Scientist: The target is dihydrofolate reductase from the Parcubacteria group.

Target sequence: MLKGKIVKISYASPVCTQDGKSVIGKNGDMPWRGKVPSDMKRFVELTVGHSVVMGRKTWDSIPFKFRPLPNRQNIVLTRNPQFTIENSGVIVAHSLEEAVQQAKSETVWIIGGAEIYALALPVTDFLHTTILYEKFEGDAFFPKYNLSDWMNIYFKRFKAGEAGAEKDTINSGYLIFKRK

Starting binder sequence: MSKKIKVQNLIVDLKKKEVKGKNAELLHFEINDGVGLVQVNFEGQPLAFLVVEKDDKVRVILIPGMKIDKNIRIEAEKVGDKKYKVKLTKEVN

Here is the predicted structure of the unmutated complex.
Amino acid sequence: MLKGKIVKISYASPVCTQDGKSVIGKNGDMPWRGKVPSDMKRFVELTVGHSVVMGRKTWDSIPFKFRPLPNRQNIVLTRNPQFTIENSGVIVAHSLEEAVQQAKSETVWIIGGAEIYALALPVTDFLHTTILYEKFEGDAFFPKYNLSDWMNIYFKRFKAGEAGAEKDTINSGYLIFKRK
Amino acid sequence: MSKKIKVQNLIVDLKKKEVKGKNAELLHFEINDGVGLVQVNFEGQPLAFLVVEKDDKVRVILIPGMKIDKNIRIEAEKVGDKKYKVKLTKEVN
Repeated sequence: MLKGKIVKISYASPVCTQDGKSVIGKNGDMPWRGKVPSDMKRFVELTVGHSVVMGRKTWDSIPFKFRPLPNRQNIVLTRNPQFTIENSGVIVAHSLEEAVQQAKSETVWIIGGAEIYALALPVTDFLHTTILYEKFEGDAFFPKYNLSDWMNIYFKRFKAGEAGAEKDTINSGYLIFKRK
Repeated sequence: MSKKIKVQNLIVDLKKKEVKGKNAELLHFEINDGVGLVQVNFEGQPLAFLVVEKDDKVRVILIPGMKIDKNIRIEAEKVGDKKYKVKLTKEVN
């Protein structure tokens, strides 16, 4: 908990090799885009009504017509003190503490990318993890953490084509970890 | 000068809702789908992974972001109806 706020991370990652790398993107995009609509729906349901914190690369990756993300306070975290966004509804912050302090909601969602996940992970209270049951190569990775600090409190399997994943083309699992 | 390999075997039995093995737990499972979430402390490393059955084969899926020593390997094979043997190995120097 940081600045009296509940900090949560949402991310998806595919099957990885035993080297422990957990892909979250490739060339600024998700290689599984369009394959797991259930995960995108869940992301929206979890984050609507809350503040979301993202890095500049993630902000830039959102298509212009969906930027800022609707029905959520958008906070863009950057170290560049000269960076500005000409949109009165978007907050630019220069530290994680500042970003969380300016959040209007009690829960603050960290939504990427890799650098922002790494910065937030030490103060994150919950991890909302989607595991995609296929392999994908990538060049951006989720930071490493010690499982001893975390407790699994939820698991659900999603089978492509079945209830809750009707339009998915790959299987997935959804987990919630709470910080001990 | 010789390399040592530490080995631990687990038996995951979804029908009995248990895992047999030192410091191991079956946290969640879906029996009909052949899915189990296993947590174990192996050679001082706390680990979690899914065992997932498809077409009479089983895969190990590591929890994304979990720190794992690069010398650790986790393999699984089906040994019965909704029953899996998981072999953990660590090469130590």

All structures and binding effects here are inferred by computation, not observed.

The first mutant has P to L at position 46, G to Y at 65 and I to N at 74. The binder's P46 rests on target S148, G65 hydrogen-bonds through its backbone to target S22 and Y145, and I74 does likewise to Q18. Does this cost us binding?

Colleague: Yes, predicted binding falls sharply, and no reliable complex emerges. Tyrosine may crowd the loop at 65, but the three replacements can't be separated. The starting design remains the parent.

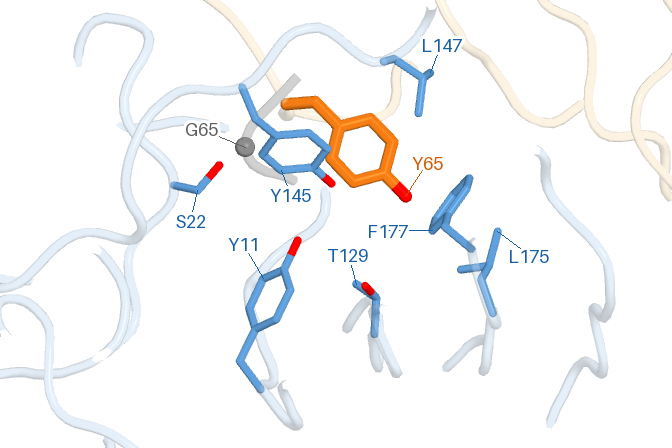
G to Y at position 65 near target S22 and Y145, with the old side chain gray, the new one orange and target residues blue. Only one of the repeated predictions is pictured each time, with dashes for its possible hydrogen bonds; the text counts only contacts that most of the models share.

Scientist: Is L to I at position 47 a downgrade? That leucine only grazes target L147.

Colleague: Yes, a large predicted downgrade, with no trustworthy binding pose. So faint a contact doesn't explain it, though isoleucine's branching near the backbone might disturb the binder's own packing.

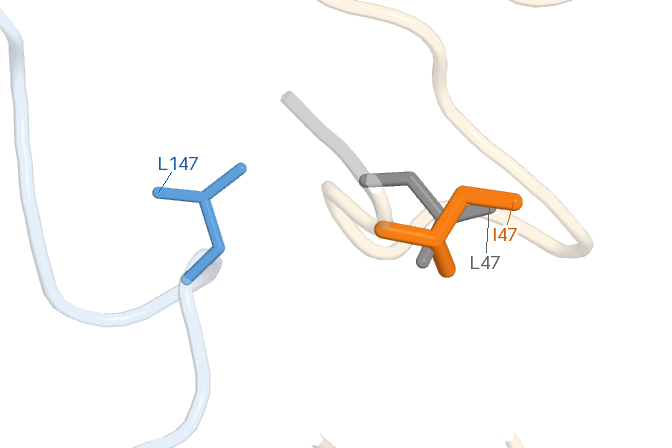
L to I at position 47, overlaid on the parent's pose beside target L147.

Scientist: L to F at position 37 with L to Y at 47: good idea or bad? The binder's L37 lies against target N152 and L175, while L47 skims L147.

Colleague: Bad idea. Expected affinity plunges and the binder's placement becomes uncertain. Either ring could be too bulky for its strand.

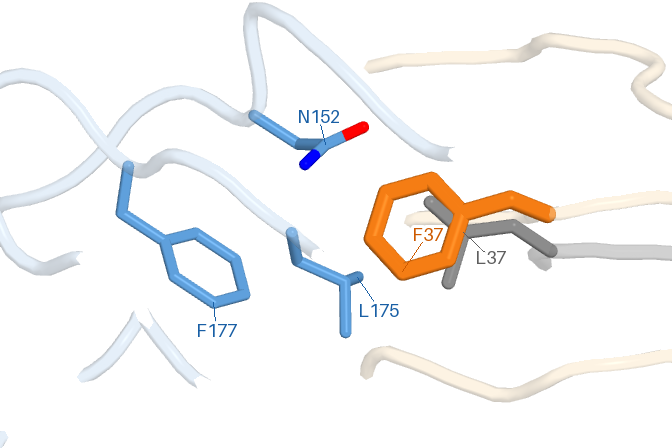
L to F at position 37, with target N152, L175 and F177.

Scientist: Does A to S at position 48 with R to E at 73 cost anything? The alanine meets target L147, and the arginine brushes target Q18.

Colleague: Yes, a great deal of predicted binding, and the model can't settle on a complex. A hydroxyl may suit the greasy L147 poorly, but the charge reversal could equally be responsible.

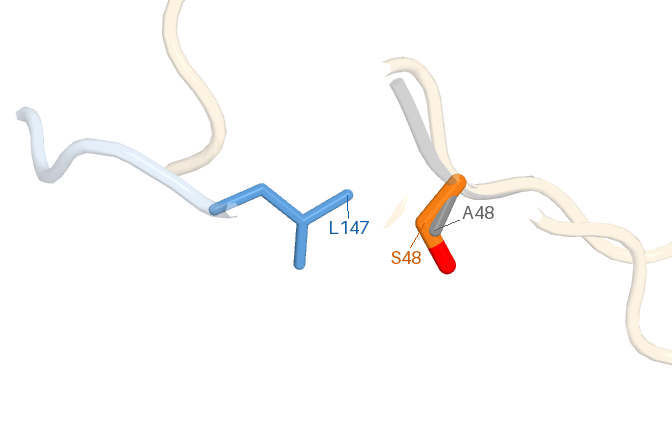
A to S at position 48, beside target L147.

Scientist: Should D to Y at position 33 with R to L at 73 count as a downgrade? The binder's D33 forms a salt bridge with target R157, and R73 hardly reaches Q18.

Colleague: Yes, a steep one in the predictions, again without a dependable pose. Tyrosine can't supply the negative charge for that bridge, which may be part of the cause.

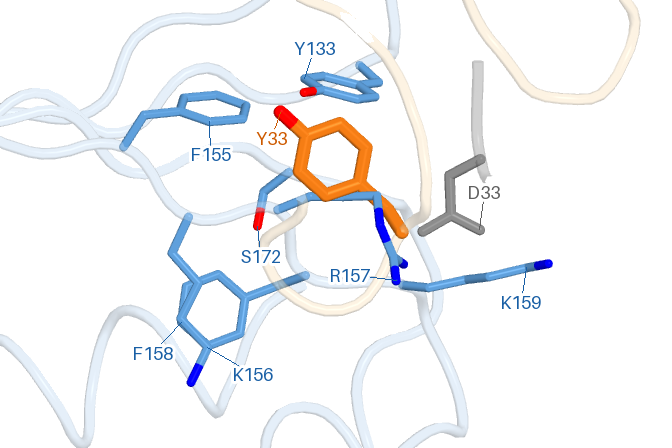
D to Y at position 33, overlaid on the parent's pose near target F155, K156 and R157.

Scientist: How about G to D at position 34 with A to M at 48? The glycine has no lasting target contact, and the alanine touches L147.

Colleague: Good idea: predicted affinity rises, and this becomes the parent. M48 reaches target L147, N152 and F177. D34 finds no steady partner, and the binder's D33 now sits near the like-charged target E162. Added contact at 48 or added negative charge near target R157 might help, but neither is isolated.

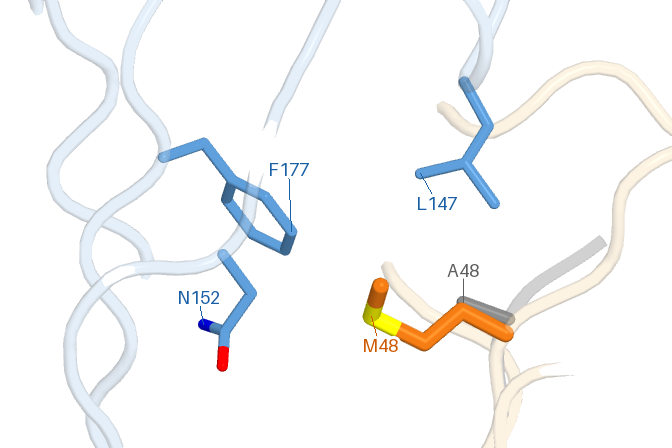
A to M at position 48, with target L147, N152 and F177.

Scientist: Do we lose anything with I to L at position 61 and L to F at 62? The isoleucine contacts target V15 and Y133, and the leucine contacts Q18.

Colleague: Yes, modelled binding weakens. L61 keeps both partners and F62 adds target T17, but the binder's R59 loses its hydrogen bond to the backbone of target Y133. The new shapes may shift this strand.

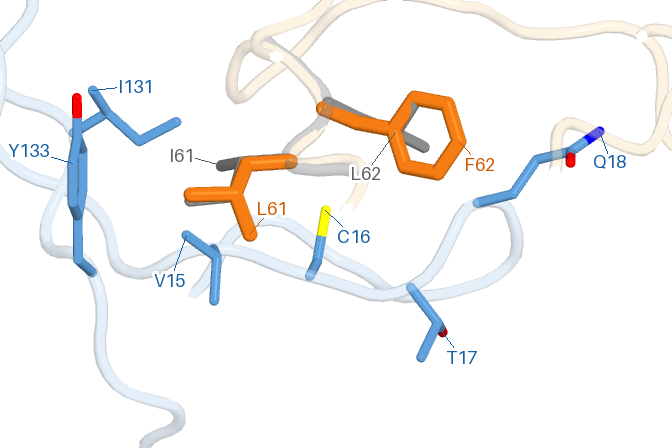
I to L at position 61 and L to F at 62, with target V15, T17, Q18 and Y133.

Scientist: Is M to N at position 48, with I to A at 72 and R to E at 73, a step down? The methionine touches target L147, N152 and F177, and the other two graze Q18.

Colleague: Yes, a big predicted step down, with no convincing complex. A polar group may again be unwelcome at 48. However, both polar replacements there come with E73, so the blame stays open.

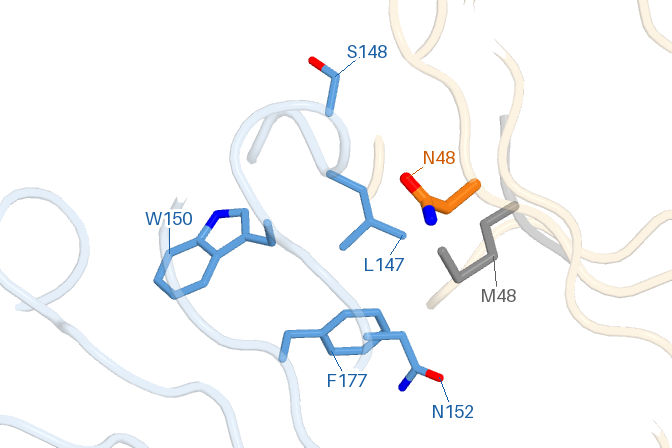
M to N at position 48, with target L147, N152 and F177.

Scientist: What of P to T at position 46, R to M at 59 and K to R at 87? In the parent, P46 touches target L147, R59 hydrogen-bonds to the backbone of target Y133, and K87 has no steady partner.

Colleague: A good idea by the predictions. Affinity rises, and all three carry forward into the new parent. T46 touches both target L147 and S148, M59 only brushes Y133, and R87 stays unengaged. Threonine may suit the strand better than proline, though no single replacement can take the credit. The hydrogen bond from 59 appears dispensable.

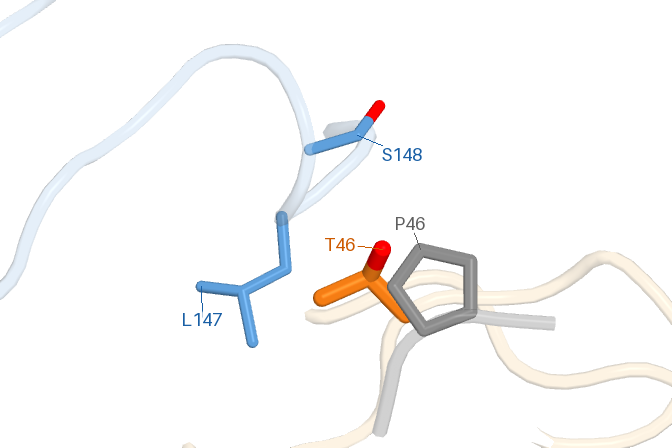
P to T at position 46, with target L147 and S148.

Scientist: Does G to D at position 65, alone, cost binding? The glycine's backbone bonds to target S22 and Y145.

Colleague: Yes, the computed loss is severe, and no credible pose remains. Here the cause is a single replacement. The loop probably needs glycine's small size or backbone freedom to make those bonds.

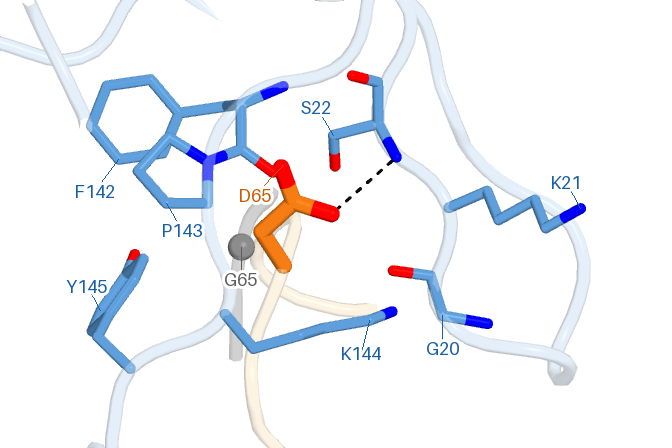
G to D at position 65, with target S22, F142 and Y145.

Scientist: Is K to D at position 57 a downgrade? The lysine makes no persistent target contact.

Colleague: No, essentially a lateral move in predicted binding, so the parent stays. The aspartate finds no partner either, which probably explains why reversing the charge matters so little.

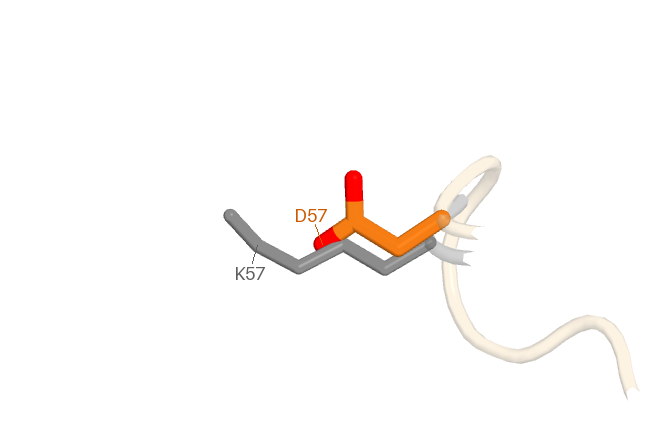
K to D at position 57, with no target residue close enough to draw.

Scientist: L to F at position 50, G to V at 65 and K to P at 67: good or bad? L50 sits against target Y133 and F155, and G65 bonds to S22 and Y145. K67 lies along target K144 and Y145, sharing a backbone hydrogen bond with the latter.

Colleague: Bad. Expected binding drops heavily, and the complex can't be placed with confidence. Valine probably crowds the loop, and proline has no backbone NH to donate. The effect of F50 can't be read separately.

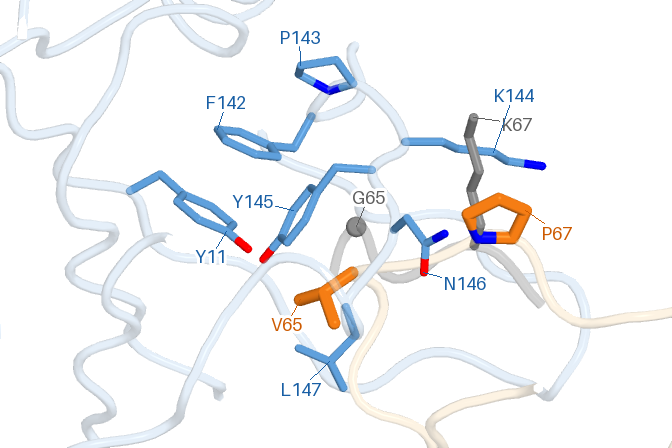
G to V at position 65 and K to P at 67, with target F142, K144 and Y145.

Scientist: Is there a price for L to Q at position 50, where leucine meets the target's Y133 and F155 rings?

Colleague: Yes, predicted binding declines. Q50 touches and hydrogen-bonds to Y133 but leaves F155. Elsewhere, the binder's H28 loses target N152 and F155, and D33 packs less against R157. In exchange, binder E30 meets F155, D34 forms a salt bridge with R157, and L62 gains a backbone bond to target C16. The new polar contacts apparently don't repay the loss of a hydrophobic side chain between two rings.

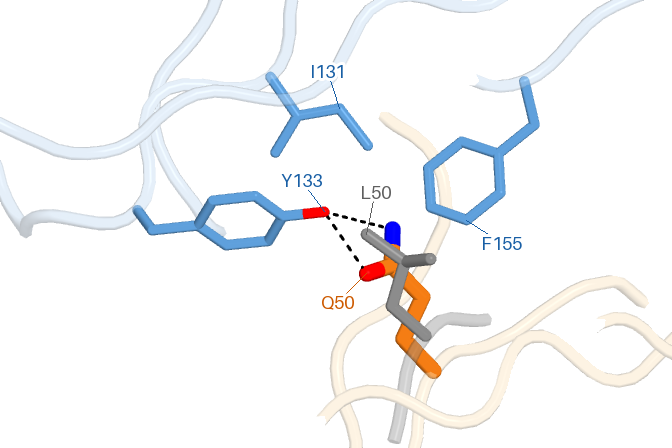
L to Q at position 50, with target I131, Y133 and F155.

Scientist: Take K to R at position 17, H to F at 28 and M to A at 48. K17 has no stable target contact, H28 hydrogen-bonds to target N152 and touches F155, and M48 meets L147, N152 and F177. Is that a downgrade?

Colleague: No, predicted binding is about level, and we keep the parent. F28 spreads across target N152 through F155, without the hydrogen bond. A48 just skims L147, R17 remains free, and the binder's L37 loses target F155. Gains and losses may cancel.

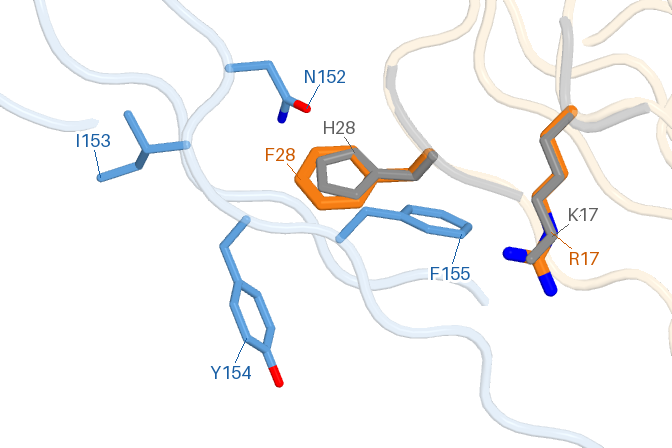
H to F at position 28 and K to R at 17, with target N152, I153, Y154 and F155.

Scientist: Is I to Y at position 63 a good idea? The isoleucine nestles against target F177.

Colleague: A bad one. Modelled affinity falls steeply, leaving no reliable pose. This largely hydrophobic spot probably lacks room for a ring tipped with a hydroxyl.

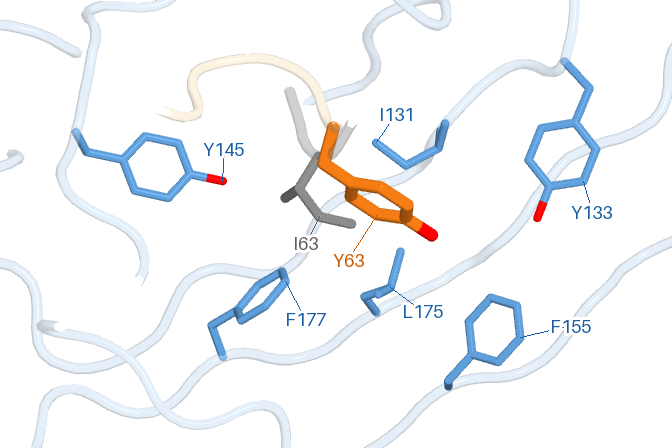
I to Y at position 63, with target I131, Y145, L175 and F177.

Scientist: Do H to F at position 28, L to M at 37 and G to A at 65 cost us? H28 contacts target N152 and F155, L37 contacts F155 and L175, and G65 bonds to S22 and Y145.

Colleague: Yes, predicted binding is far weaker. F28 touches target N152, Y154 and F155, and M37 keeps leucine's partners. A65 presses against F142 and Y145 and retains the Y145 bond, but loses S22, while the binder's P64 loses its bond to target Y11. Even a methyl group may displace the loop. That fits the other replacements at 65, although alanine isn't isolated here.

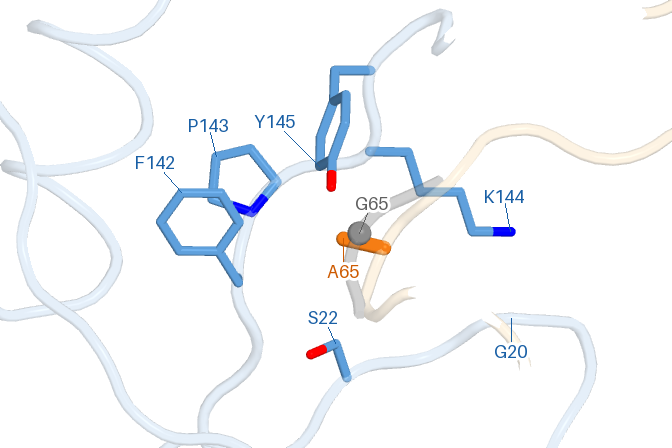
G to A at position 65, with target S22, F142 and Y145.

Scientist: Would D to E at position 33 with P to R at 64 be a downgrade? D33 pairs with target R157. P64 fits against target S13, T129 and I131, with backbone bonds to Y11 and Y145.

Colleague: Yes, a large computed downgrade. E33 keeps the salt bridge and bonds to R157 through its backbone, though it remains near target E162. R64 only grazes target C16, S22 and Y145. The binder's V52 also loses Y133, and K67 loses its backbone bond to Y145. Losing the compact, rigid proline is the likelier cause.

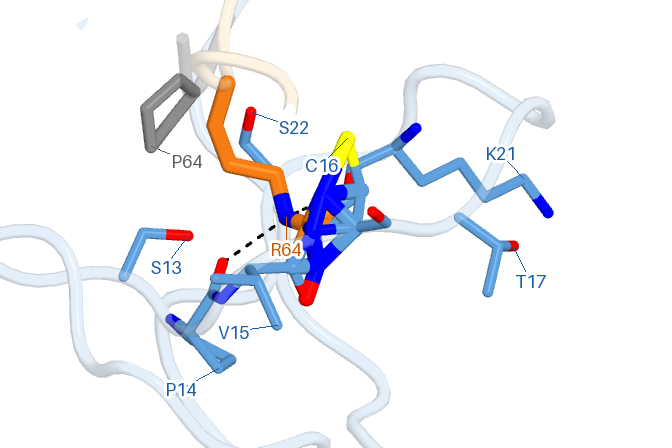
P to R at position 64, with target S13, C16 and S22.

Scientist: And M to A at position 48 by itself, good or bad? The methionine touches target L147, N152 and F177.

Colleague: Good: predicted affinity rises, making this the parent. A48 scarcely reaches L147, and the binder's H28 lets go of N152 and F155. However, binder E30 now meets target F155, and binder N32 meets F155 and K156. The smaller side chain may let the sheet settle differently. In hindsight, D34 may have driven the earlier gain that came with methionine, and R17 and F28 together seem to have offset alanine's benefit.

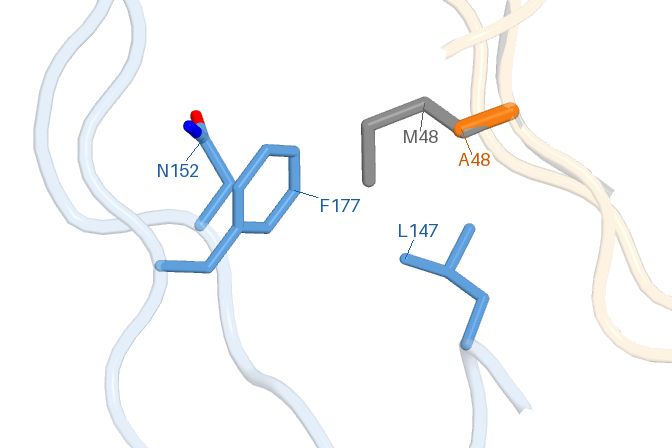
M to A at position 48, with target L147, N152 and F177.

Scientist: Which design comes out best overall?

Colleague: That last mutant, which has a confidently modelled interface and is predicted to bind far better than the start. It carries G to D at position 34, P to T at 46, R to M at 59 and K to R at 87, with alanine restored at 48.

Final binder sequence: MSKKIKVQNLIVDLKKKEVKGKNAELLHFEINDDVGLVQVNFEGQTLAFLVVEKDDKVMVILIPGMKIDKNIRIEAEKVGDKKYKVRLTKEVN

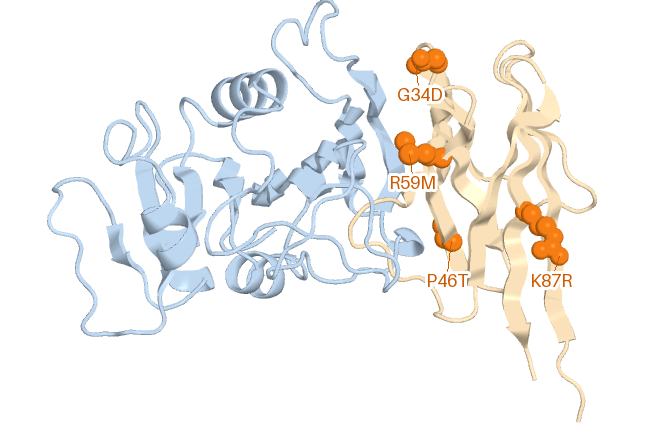
The whole final complex, with the target pale blue, the binder pale orange and side chains that differ from the start as orange spheres.

Scientist: So what does this target want from a binder?

Colleague: The predictions favor, most clearly, an intact binder loop from 63 to 67. I63 supplies an aliphatic side chain for target F177, and P64 fits against Y11, S13, T129 and I131. G65 and K67 make backbone bonds to Y145, while M66 covers L147.

On the strands, they favor moderately sized hydrophobic residues: binder V35, L37, L50, V52 and I61, facing target V15, I131, Y133, F155 and L175. The best design also has threonine at 46, leucine at 47 and a small alanine at 48. At the edges, binder D33 and D34 form salt bridges with target R157, binder N32 bonds to that arginine's backbone, and binder K54 pairs with target E134.

They disfavor any side chain tried at 65, tyrosine at 63, glutamine at 50 and isoleucine at 47. Arginine at 64 and polar residues at 48 are suspect too, though seen only in combinations. Extra contacts alone don't guarantee stronger predicted binding.